Researcher: How does an antibody grip a methionine-rich helix while also satisfying the acidic loops beside it? That is the problem at this site on a bacterial polymerase beta nucleotidyltransferase domain-containing protein.

The target is: MRIMSQDIRAYLSESMQSDLNKVLSVLEKYDAEKVIVYGSVARGDYKDESDLDICVEGLDNEYFFMALAECMMASEHSVSMTDMSNASGYFRERILRKGKTVYERNRFEKRSGIRAGESEQSV

The starting antibody Fv is: VH: EVQLVQSGAEVKKPGSSVKVSCKASGGSFGSHEMSWVRQAPGQGLEWMGGIFPIVGLTNYAQKFQGRVTITADESTSTAYMELSSLRSEDTAVYYCARRANKYRYLDSWGQGTLVTVSS VL: NFMLTQPHSVSESPGKTVTISCTRSSGSGKLYFVYWYQQRPGSAPTTVIYRNNKRASGVPDRFSGSIDSSSNSASLTISGLKTEDEADYYCQSLDSDTGSLVFGGGTKLTVL

Predicted starting complex, target first:
């Protein structure tokens, strides 16, 4: 179904892992194509008060605020969400270079199973 | 700073409905979750549900599912809580409270609305 | 939803320290973030502690909070008690499976 980065999950507290799972469940329900964590959570140096900084690709604009509201209602941490199409300049480049992909919808999951050994995405 | 002002006290008969309003001023309304919390006389706080007004997304406590309806009107910055099929045990003070987006705590509370259900 | 258990009442003399506990029910999952509210008679609640140990704006330093993952509990500690601290105190946490806010039963603090 998707590619999950083991690097980020190895460093998450239990509460942050729980929140990330809730966020991914919501965004998958809204048929998002890709979810990237960035900022302090992606670096592994976040504090309790840190936002879970999320960048999303392929989320229909009509659902963006509904998806964000659902993520916020279900989460213990603050959630900040950005659509990649609205990211630009150095901010966009930093997300692409330093962000960690935690979900990616695989339209070819059936064929991806045939191509066993798919690599994990990393920084 | 947001201020929340609720509608006045109400006396209701069993089996009827009540609709309490909560008007926000001096701060953001649509982008913040508004919760409803009640408190029966001499009892503790009980969460009933909440709404994100900008999209109308609601979430209800299981105990009240089917009897509570929470709505919002962005044009008047007002949230509403309607409780139907009232019973005497629904006698309580009903509070609205806004949830901060950062840190997710209830950062402003209305003054409360006493609803008395008696025959 | 899970339950948050608080003592029904606590009392202590002015100038002393009191601790109010809040314990999440056994087998119901882990307590991550706890919020504390103060309610004086006839008034709406106000927030005193958020995110376990952070004071809301205007809350004196003598209020502090903590969480203990081993006992799955949180504590509100009020040092240098003053008569104005006499109130009901409620803990609250999120049930992340349902998005529900869960309140403890409340603790009446008496300052003698």
């Amino acid at each position: 179904m998707r590619i999950m980065s083991q690097d980020i999950r190895a460093y998450l507290s239990e509460s942050m892992q729980s929140d990330l799972n809730k966020v991914l469940s919501v965004l998958e329900k809204y048929d998002a194509e890709k979810v990237i964590v960035y900022g302090s959570v992606a670096r592994g140096d976040y504090k309790d008060e840190s936002d879970l900084d999320i960048c999303v690709e392929g989320l229909d604009n009509e659902y963006f605020f509904m998806a964000l509201a659902e993520c916020m209602m279900a989460s213990e941490h603050s959630v900040s969400m950005t659509d990649m199409s609205n990211a630009s300049g150095y901010f966009r480049e930093r997300i692409l270079r330093k962000g960690k992909t935690v979900y990616e919808r695989n339209r070819f999951e059936k064929r991806s199973g045939i191509r066993a050994g798919e690599s994990e995405q990393s920084v | 700073e947001v201020q929340l002002v609720q509608s006045g006290a109400e006396v209701k008969k069993p089996g009827s409905s009540v609709k309490v309003s909560c008007k926000a001023s001096g701060g953001s309304f649509g982008s913040h979750e508004m919760s409803w919390v009640r408190q029966a006389p001499g009892q503790g706080l009980e969460w009933m549900g909440g709404i994100f007004p900008i999209v109308g997304l609601t979430n209800y406590a299981q105990k009240f599912q089917g009897r509570v309806t929470i709505t919002a009107d962005e044009s008047t910055s007002t949230a509403y809580m309607e409780l139907s099929s009232l019973r005497s045990e629904d006698t309580a003070v009903y509070y609205c409270a806004r949830r901060a987006n950062k840190y997710r705590y209830l950062d402003s509370w209305g003054q409360g609305t006493l609803v008395t259900v008696s025959s | 939803n899970f339950m948050l258990t608080q003592p029904h009442s606590v009392s202590e003399s002015p100038g002393k320290t009191v601790t109010i506990s809040c314990t999440r029910s056994s087998g119901s999952g882990k307590l991550y973030f706890v919020y504390w509210y103060q309610q004086r008679p006839g008034s709406a609640p106000t927030t005193v502690i958020y995110r376990n140990n952070k004071r809301a704006s205007g809350v004196p330093d003598r209020f502090s909070g903590s969480i203990d993952s081993s006992s799955n509990s949180a504590s509100l500690t009020i040092s240098g008690l003053k008569t104005e601290d006499e109130a009901d105190y409620y803990c609250q946490s999120l049930d992340s499976d349902t998005g529900s806010l869960v309140f403890g039963g409340g603790t009446k603090l008496t300052v003698l």

Modeller: It takes both nonpolar and polar contacts. Every structure and binding effect here is computed, not measured. Numbering is sequential along each chain. Antibody residues are labelled heavy or light, and all others are the target's. The parent sequence is the best design so far.

Researcher: Heavy F52 rests on A69, M72 and M73. Light Y32 hydrogen-bonds to E14 and touches S15 and E76. If I drop heavy F52I + light Y32I, do I miss a better binder?

Modeller: No, predicted binding declines. Heavy I52 loses M72, as does heavy N101, and light I32 keeps only S15. Isoleucine probably covers less surface than the rings, though either mutation could be responsible.

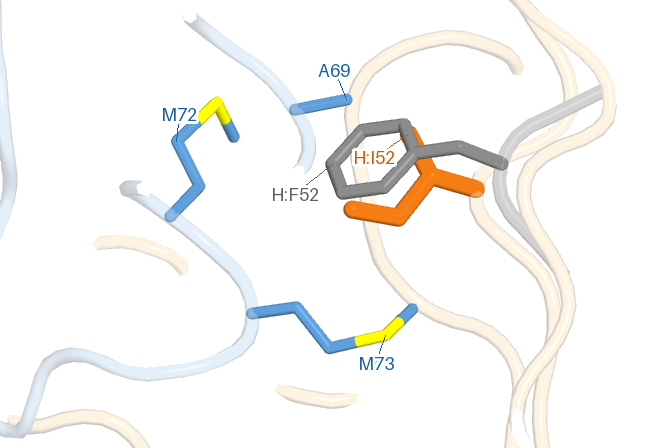
Heavy F52I with target A69, M72 and M73, showing the old side chain in gray, the new in orange and the target's residues in blue. These views use one predicted model apiece and draw its polar contacts as dashes; a bond that most other predictions lack is treated as absent in the text.

Researcher: Light F33 lies against D48, E76 and H77, and light R51 hydrogen-bonds to the D48 and E76 backbones. Does light F33Y + light R51E reduce affinity?

Modeller: Yes, in the prediction it does. Light Y33 adds hydrogen bonds, but light E51 gives up the backbone bonds and sits against E49. A carboxylate among acidic residues is the likelier culprit.

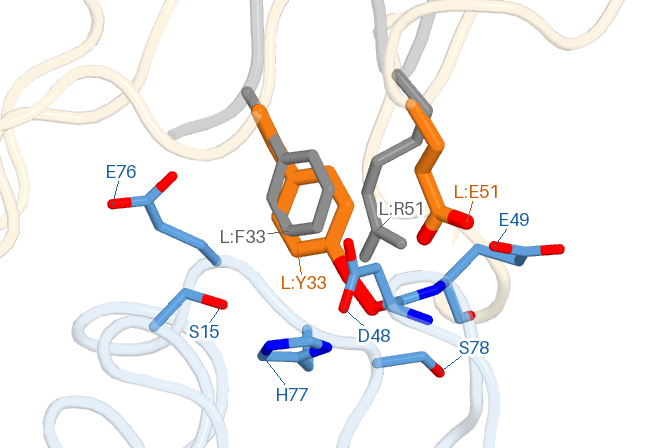
Light F33Y + light R51E with target D48, E49, E76 and H77.

Researcher: Light K30 forms a salt bridge with E14. Imagine a mutant differing only by light K30R. How would its affinity compare?

Modeller: Its computed affinity is comparable, so the parent sequence stays. Arginine keeps the bridge, and light R51 gains one to D48. Either positive side chain seems to serve.

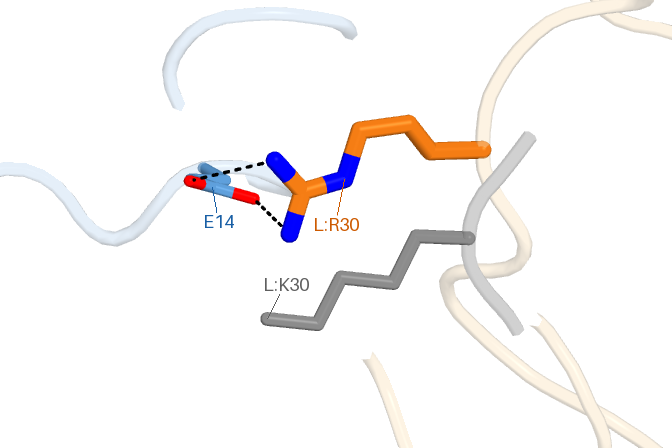
Light K30R with target E14.

Researcher: Alongside heavy F52 on the helix, heavy V55 touches F65 and M66, while light K54 pairs with E49. Is heavy F52G + heavy V55L + light K54L deleterious?

Modeller: Yes, it is predicted to be severely so. No reliable bound arrangement emerges, leaving no contacts to read. Removing both a ring and a charge may weaken the nonpolar and acidic sides together.

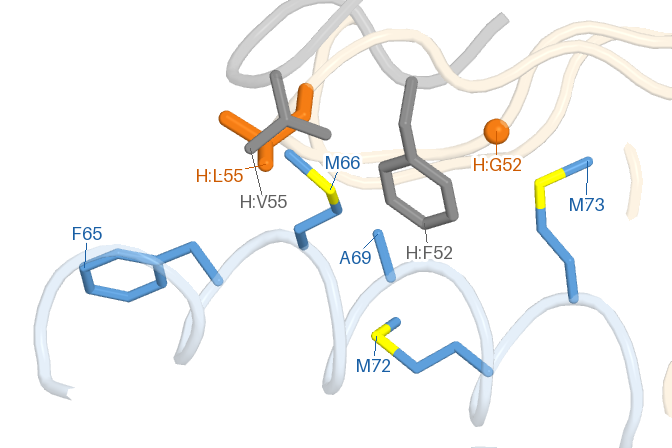
Heavy F52G + heavy V55L with target F65, M66, A69, M72 and M73.

Researcher: Heavy F52S alone replaces the ring covering A69, M72 and M73. Should I expect it to boost binding?

Modeller: No, expect a decline. Serine only grazes A69 and M73, and the antibody shifts on the target. This isolated mutation suggests that the ring helps seat it on the helix.

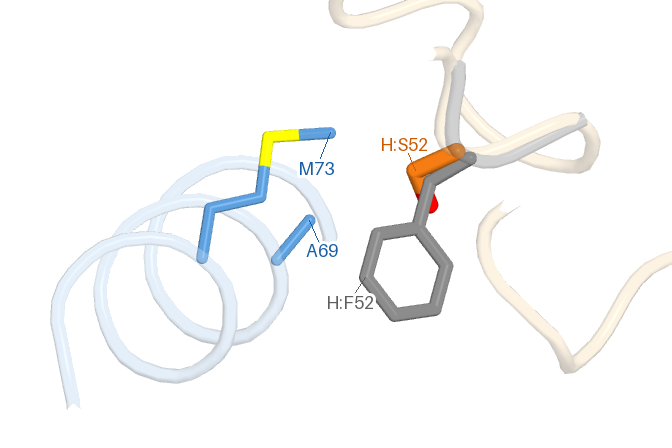
Heavy F52S with target A69 and M73, the old binder overlaid on the new pose.

Researcher: Light L94 contacts S75 and E76, and light D97 forms a salt bridge with K22. How would you categorise light L94F + light D97S?

Modeller: Affinity-reducing, as modelled. Light F94 adds A74 and the light S96 backbone bonds to K22, but light S97 makes no lasting contact. The lost salt bridge may outweigh those gains.

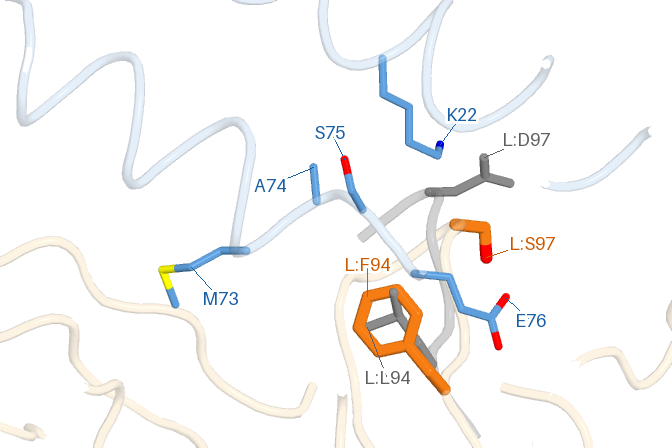
Light L94F + light D97S with target K22, A74, S75 and E76.

Researcher: Heavy R99 only brushes M73 and S75, while light K30 pairs with E14. I'm tempted to drop heavy R99G + light K30T. Would I miss a better binder?

Modeller: No, drop it; predicted binding falls sharply, with no dependable complex. Threonine cannot keep the salt bridge, and glycine may loosen heavy CDR3, but their effects can't be separated.

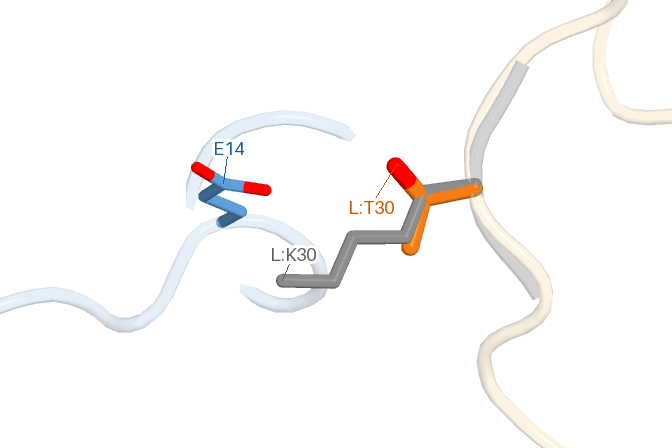
Light K30T with target E14, the mutant overlaid on the earlier design's pose.

Researcher: Heavy R104 leans on M72 and hydrogen-bonds to its backbone. Does heavy R104K reduce affinity?

Modeller: No, it raises predicted affinity and enters the parent sequence. Lysine bonds to the M72 and S75 backbones and touches E76, while heavy R99 gains a bond to the M73 backbone. The compact ammonium group probably fits the carbonyls at the helix end better than arginine's broad guanidinium.

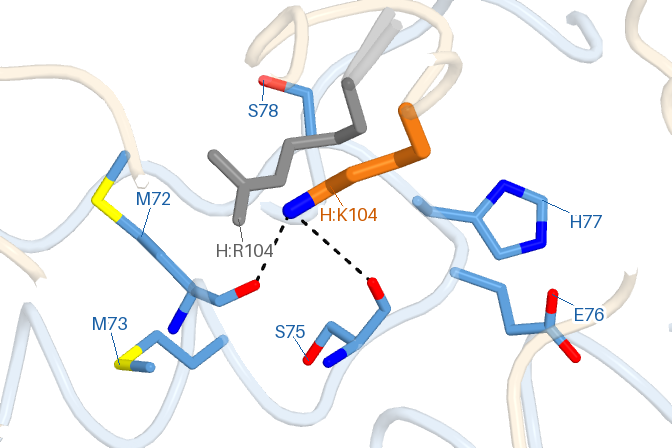
Heavy R104K with target M72, S75 and E76.

Researcher: Light R51 now pairs with D48 and bonds to H77 and the E76 backbone. Light S96 skims S18, K22 and A74. How would a mutant with light R51N + light S96W compare?

Modeller: Its predicted affinity is much lower, and its placement is uncertain. Asparagine lacks arginine's reach and charge, and tryptophan may be too large for the serine's space.

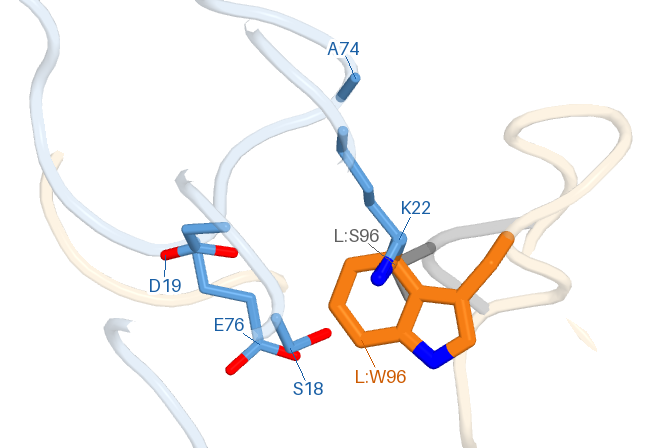
Light S96W with target S18, K22 and A74.

Researcher: Heavy K104 holds the M72 and S75 backbones, light Y32 touches E14, S15 and S18, and light G99 just reaches M73. Is heavy K104I + light Y32M + light G99L deleterious?

Modeller: Yes, strongly, in the prediction, which finds no convincing fit. Isoleucine's side chain cannot donate the lysine's hydrogen bonds, a plausible cause, although the other mutations may contribute.

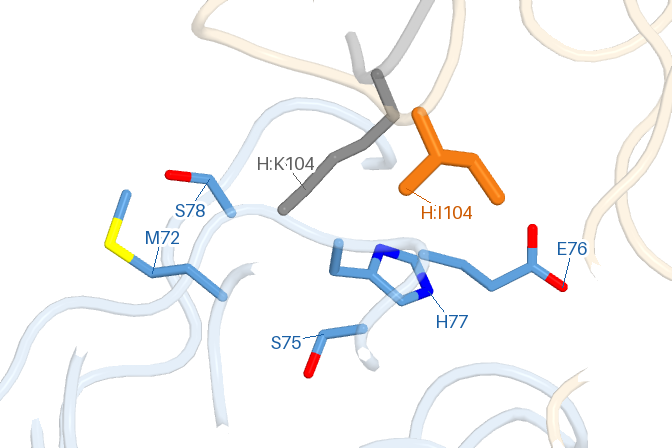
Heavy K104I with target M72, S75 and E76, the mutant overlaid on the earlier design's pose.

Researcher: Heavy I54 and heavy T58 make no consistent contact, and light F33 touches S15, D48, E76 and H77. Should I expect heavy I54F + heavy T58V + light F33Y to boost binding?

Modeller: Yes, a boost is predicted, and all three carry forward. Heavy F54 reaches F65 and A69, heavy N59 meets M73, and light Y33 hydrogen-bonds to D48. Heavy V58 still has no stable contact. Wider nonpolar coverage of the helix is a likely reason, but no mutation is isolated.

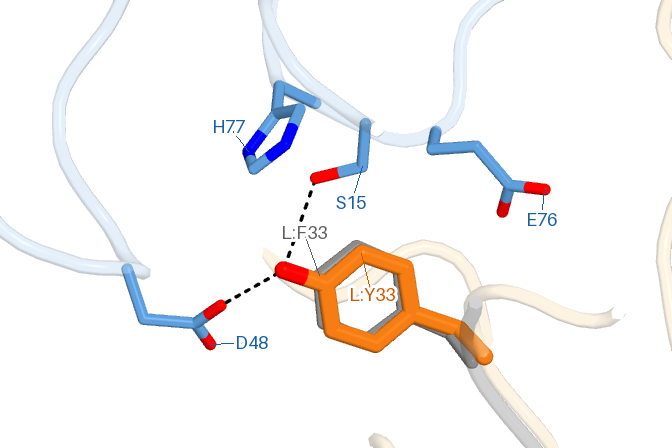
Light F33Y with target D48, E76 and H77.

Researcher: Heavy E33 sits against M73, and light Y33 has that bond to D48. Categorise heavy E33L + light Y33F.

Modeller: Affinity-enhancing, as computed, so it becomes the parent sequence. Heavy L33 keeps the M73 contact, and the restored light F33 rests on D48, E76 and H77 without the hydrogen bond. Leucine presumably suits methionine better than a carboxylate does, and the tyrosine hydroxyl looks dispensable.

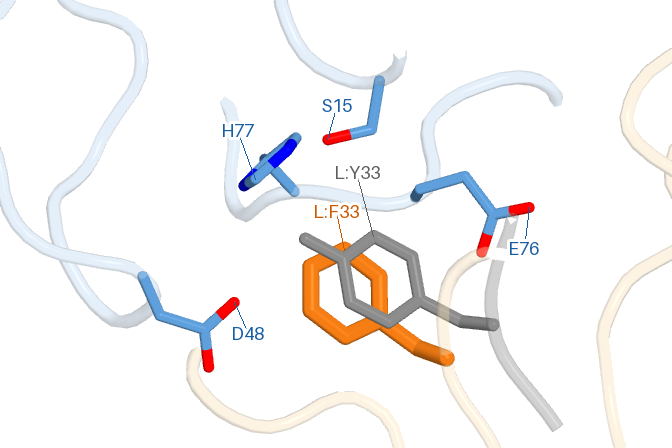
Light Y33F with target D48, E76 and H77.

Researcher: Heavy F54 covers F65 and A69, light R51 engages D48, E76 and H77, and light S96 touches K22. Would dropping heavy F54L + light R51N + light S96W cost me a better binder?

Modeller: No, modelled binding declines steeply, with no trustworthy structure. The same light-chain pair fares as poorly without heavy F54L, so this says little about the leucine.

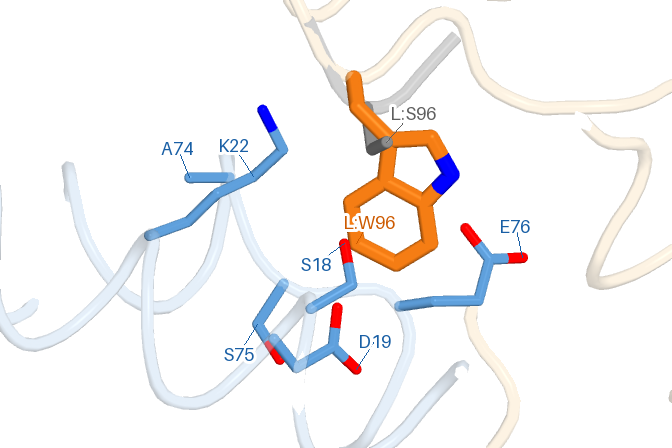
Light S96W with target S18, K22, A74 and S75.

Researcher: Heavy N59 touches M73. Does heavy N59M reduce affinity?

Modeller: Yes, the predicted reduction is large. Heavy M59 still touches M73, while light R51 and light K54 lose salt bridges to D48. The local contacts don't explain so large a loss.

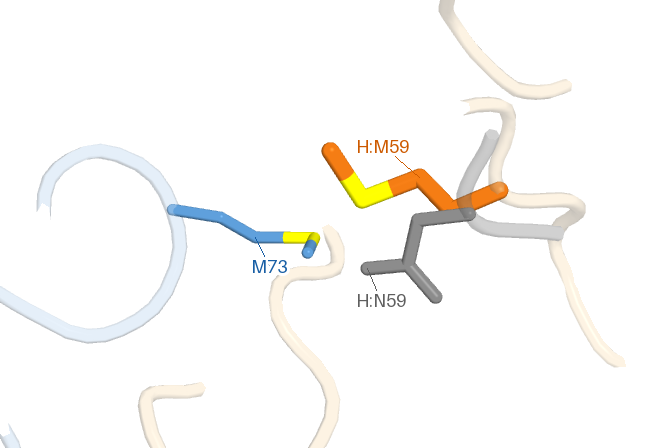
Heavy N59M with target M73.

Researcher: Heavy K102 pairs with D51 and bonds to the E49 backbone. Light L94 lies along A74, S75 and E76, and light S96 meets K22. Imagine heavy K102H + light L94K + light S96L. How does it compare?

Modeller: Far lower in computed affinity. Heavy H102 only grazes D51 and S78. Light K94 bonds to the M73 and A74 backbones and light L96 bonds through its backbone to K22, but heavy L33 loses M73 and heavy F52 loses A69. The new bonds apparently cannot repay the lost salt bridge and packing.

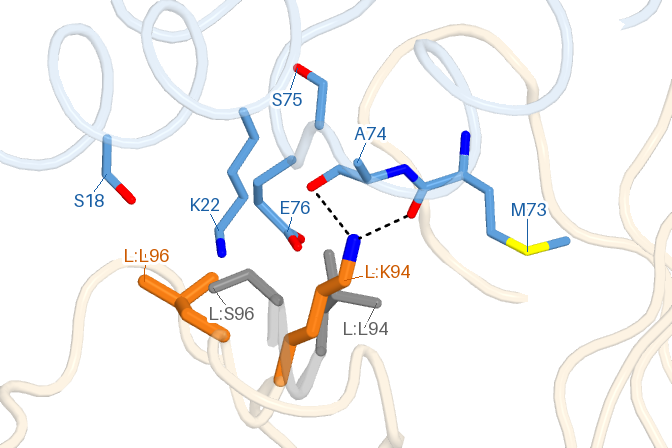
Light L94K + light S96L with target K22, M73, A74 and E76.

Researcher: Heavy K104 bonds to the M72 and S75 backbones, light S96 touches K22, and light G99 brushes M73. Is heavy K104Y + light S96N + light G99V deleterious?

Modeller: Yes, highly deleterious, as modelled. Heavy Y104 spreads over M72 and S75 through S78 but loses the S75 bond. Light N96 holds K22, and light V99 meets M73 while heavy L33 loses it. The added bulk may disturb an already close fit.

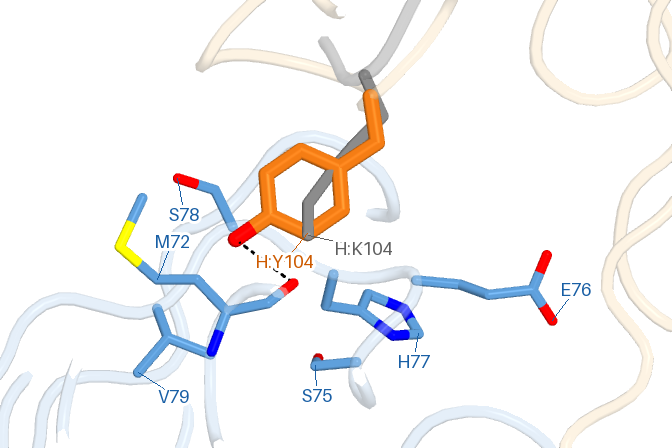
Heavy K104Y with target M72, S75, E76, H77 and S78.

Researcher: Light Y32 rests on E14, S15 and E76. Light R51 pairs with D48 and bonds to H77 and the D48 and E76 backbones. Should I expect a boost from light Y32W + light R51Q?

Modeller: No, expect about the same binding, so the parent sequence stays. Light W32 keeps the tyrosine's partners, while light Q51 hardly reaches D48 and E49. Either the arginine matters less than its contacts suggest, or tryptophan compensates.

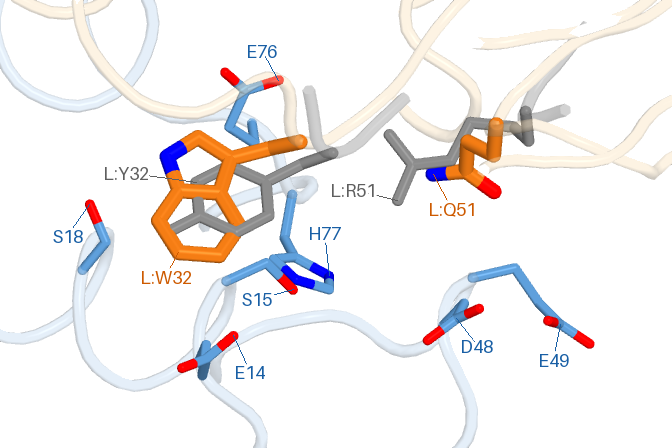
Light Y32W + light R51Q with target E14, S15, D48, E49 and E76.

Researcher: Which design comes out best overall?

Modeller: The one carrying heavy E33L + heavy I54F + heavy T58V + heavy R104K, with the starting light chain. It is predicted to bind far better than the start, with a confidently modelled interface.

Its sequence is: VH: EVQLVQSGAEVKKPGSSVKVSCKASGGSFGSHLMSWVRQAPGQGLEWMGGIFPFVGLVNYAQKFQGRVTITADESTSTAYMELSSLRSEDTAVYYCARRANKYKYLDSWGQGTLVTVSS VL: NFMLTQPHSVSESPGKTVTISCTRSSGSGKLYFVYWYQQRPGSAPTTVIYRNNKRASGVPDRFSGSIDSSSNSASLTISGLKTEDEADYYCQSLDSDTGSLVFGGGTKLTVL

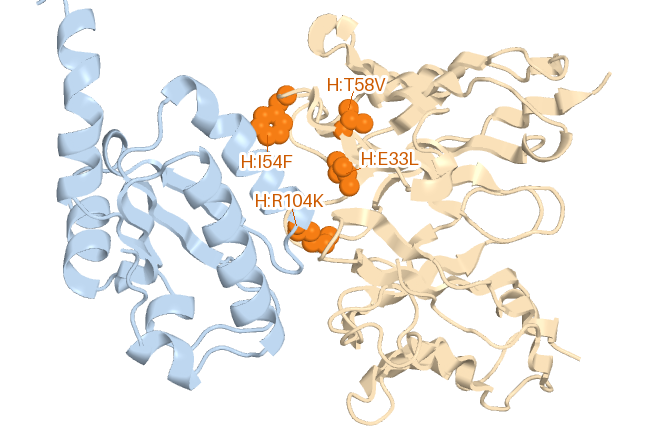
The final complex, with the target pale blue, the binder pale orange and side chains that differ from the start as orange spheres.

Researcher: So what does this target want from a binder?

Modeller: Over the helix from F65 to M73, the predictions favor nonpolar cover: rings at heavy 52 and heavy 54, with aliphatic side chains at heavy 33, heavy 55 and heavy 57. At the helix end, they favor lysine at heavy 104, bonding to the target's backbone. Heavy F52 and heavy K104 have support from single mutations, while the others rest on combinations or contacts.

Around that core, they favor complementary charges: lysine or arginine at light 30 for E14, heavy K102 for D51, light K54 for D48 and light D97 for K22. Aromatics at light 32 and light 33, together with light L94, cover the loop around E76.

They disfavor shrinking heavy F52 or putting methionine at heavy 59. Less certainly, because these come in combinations, they disfavor an acid at light 51 and larger residues at light 96 or light 99. Extra contacts alone do not ensure better predicted binding, especially when existing salt bridges or packing on M73 are lost.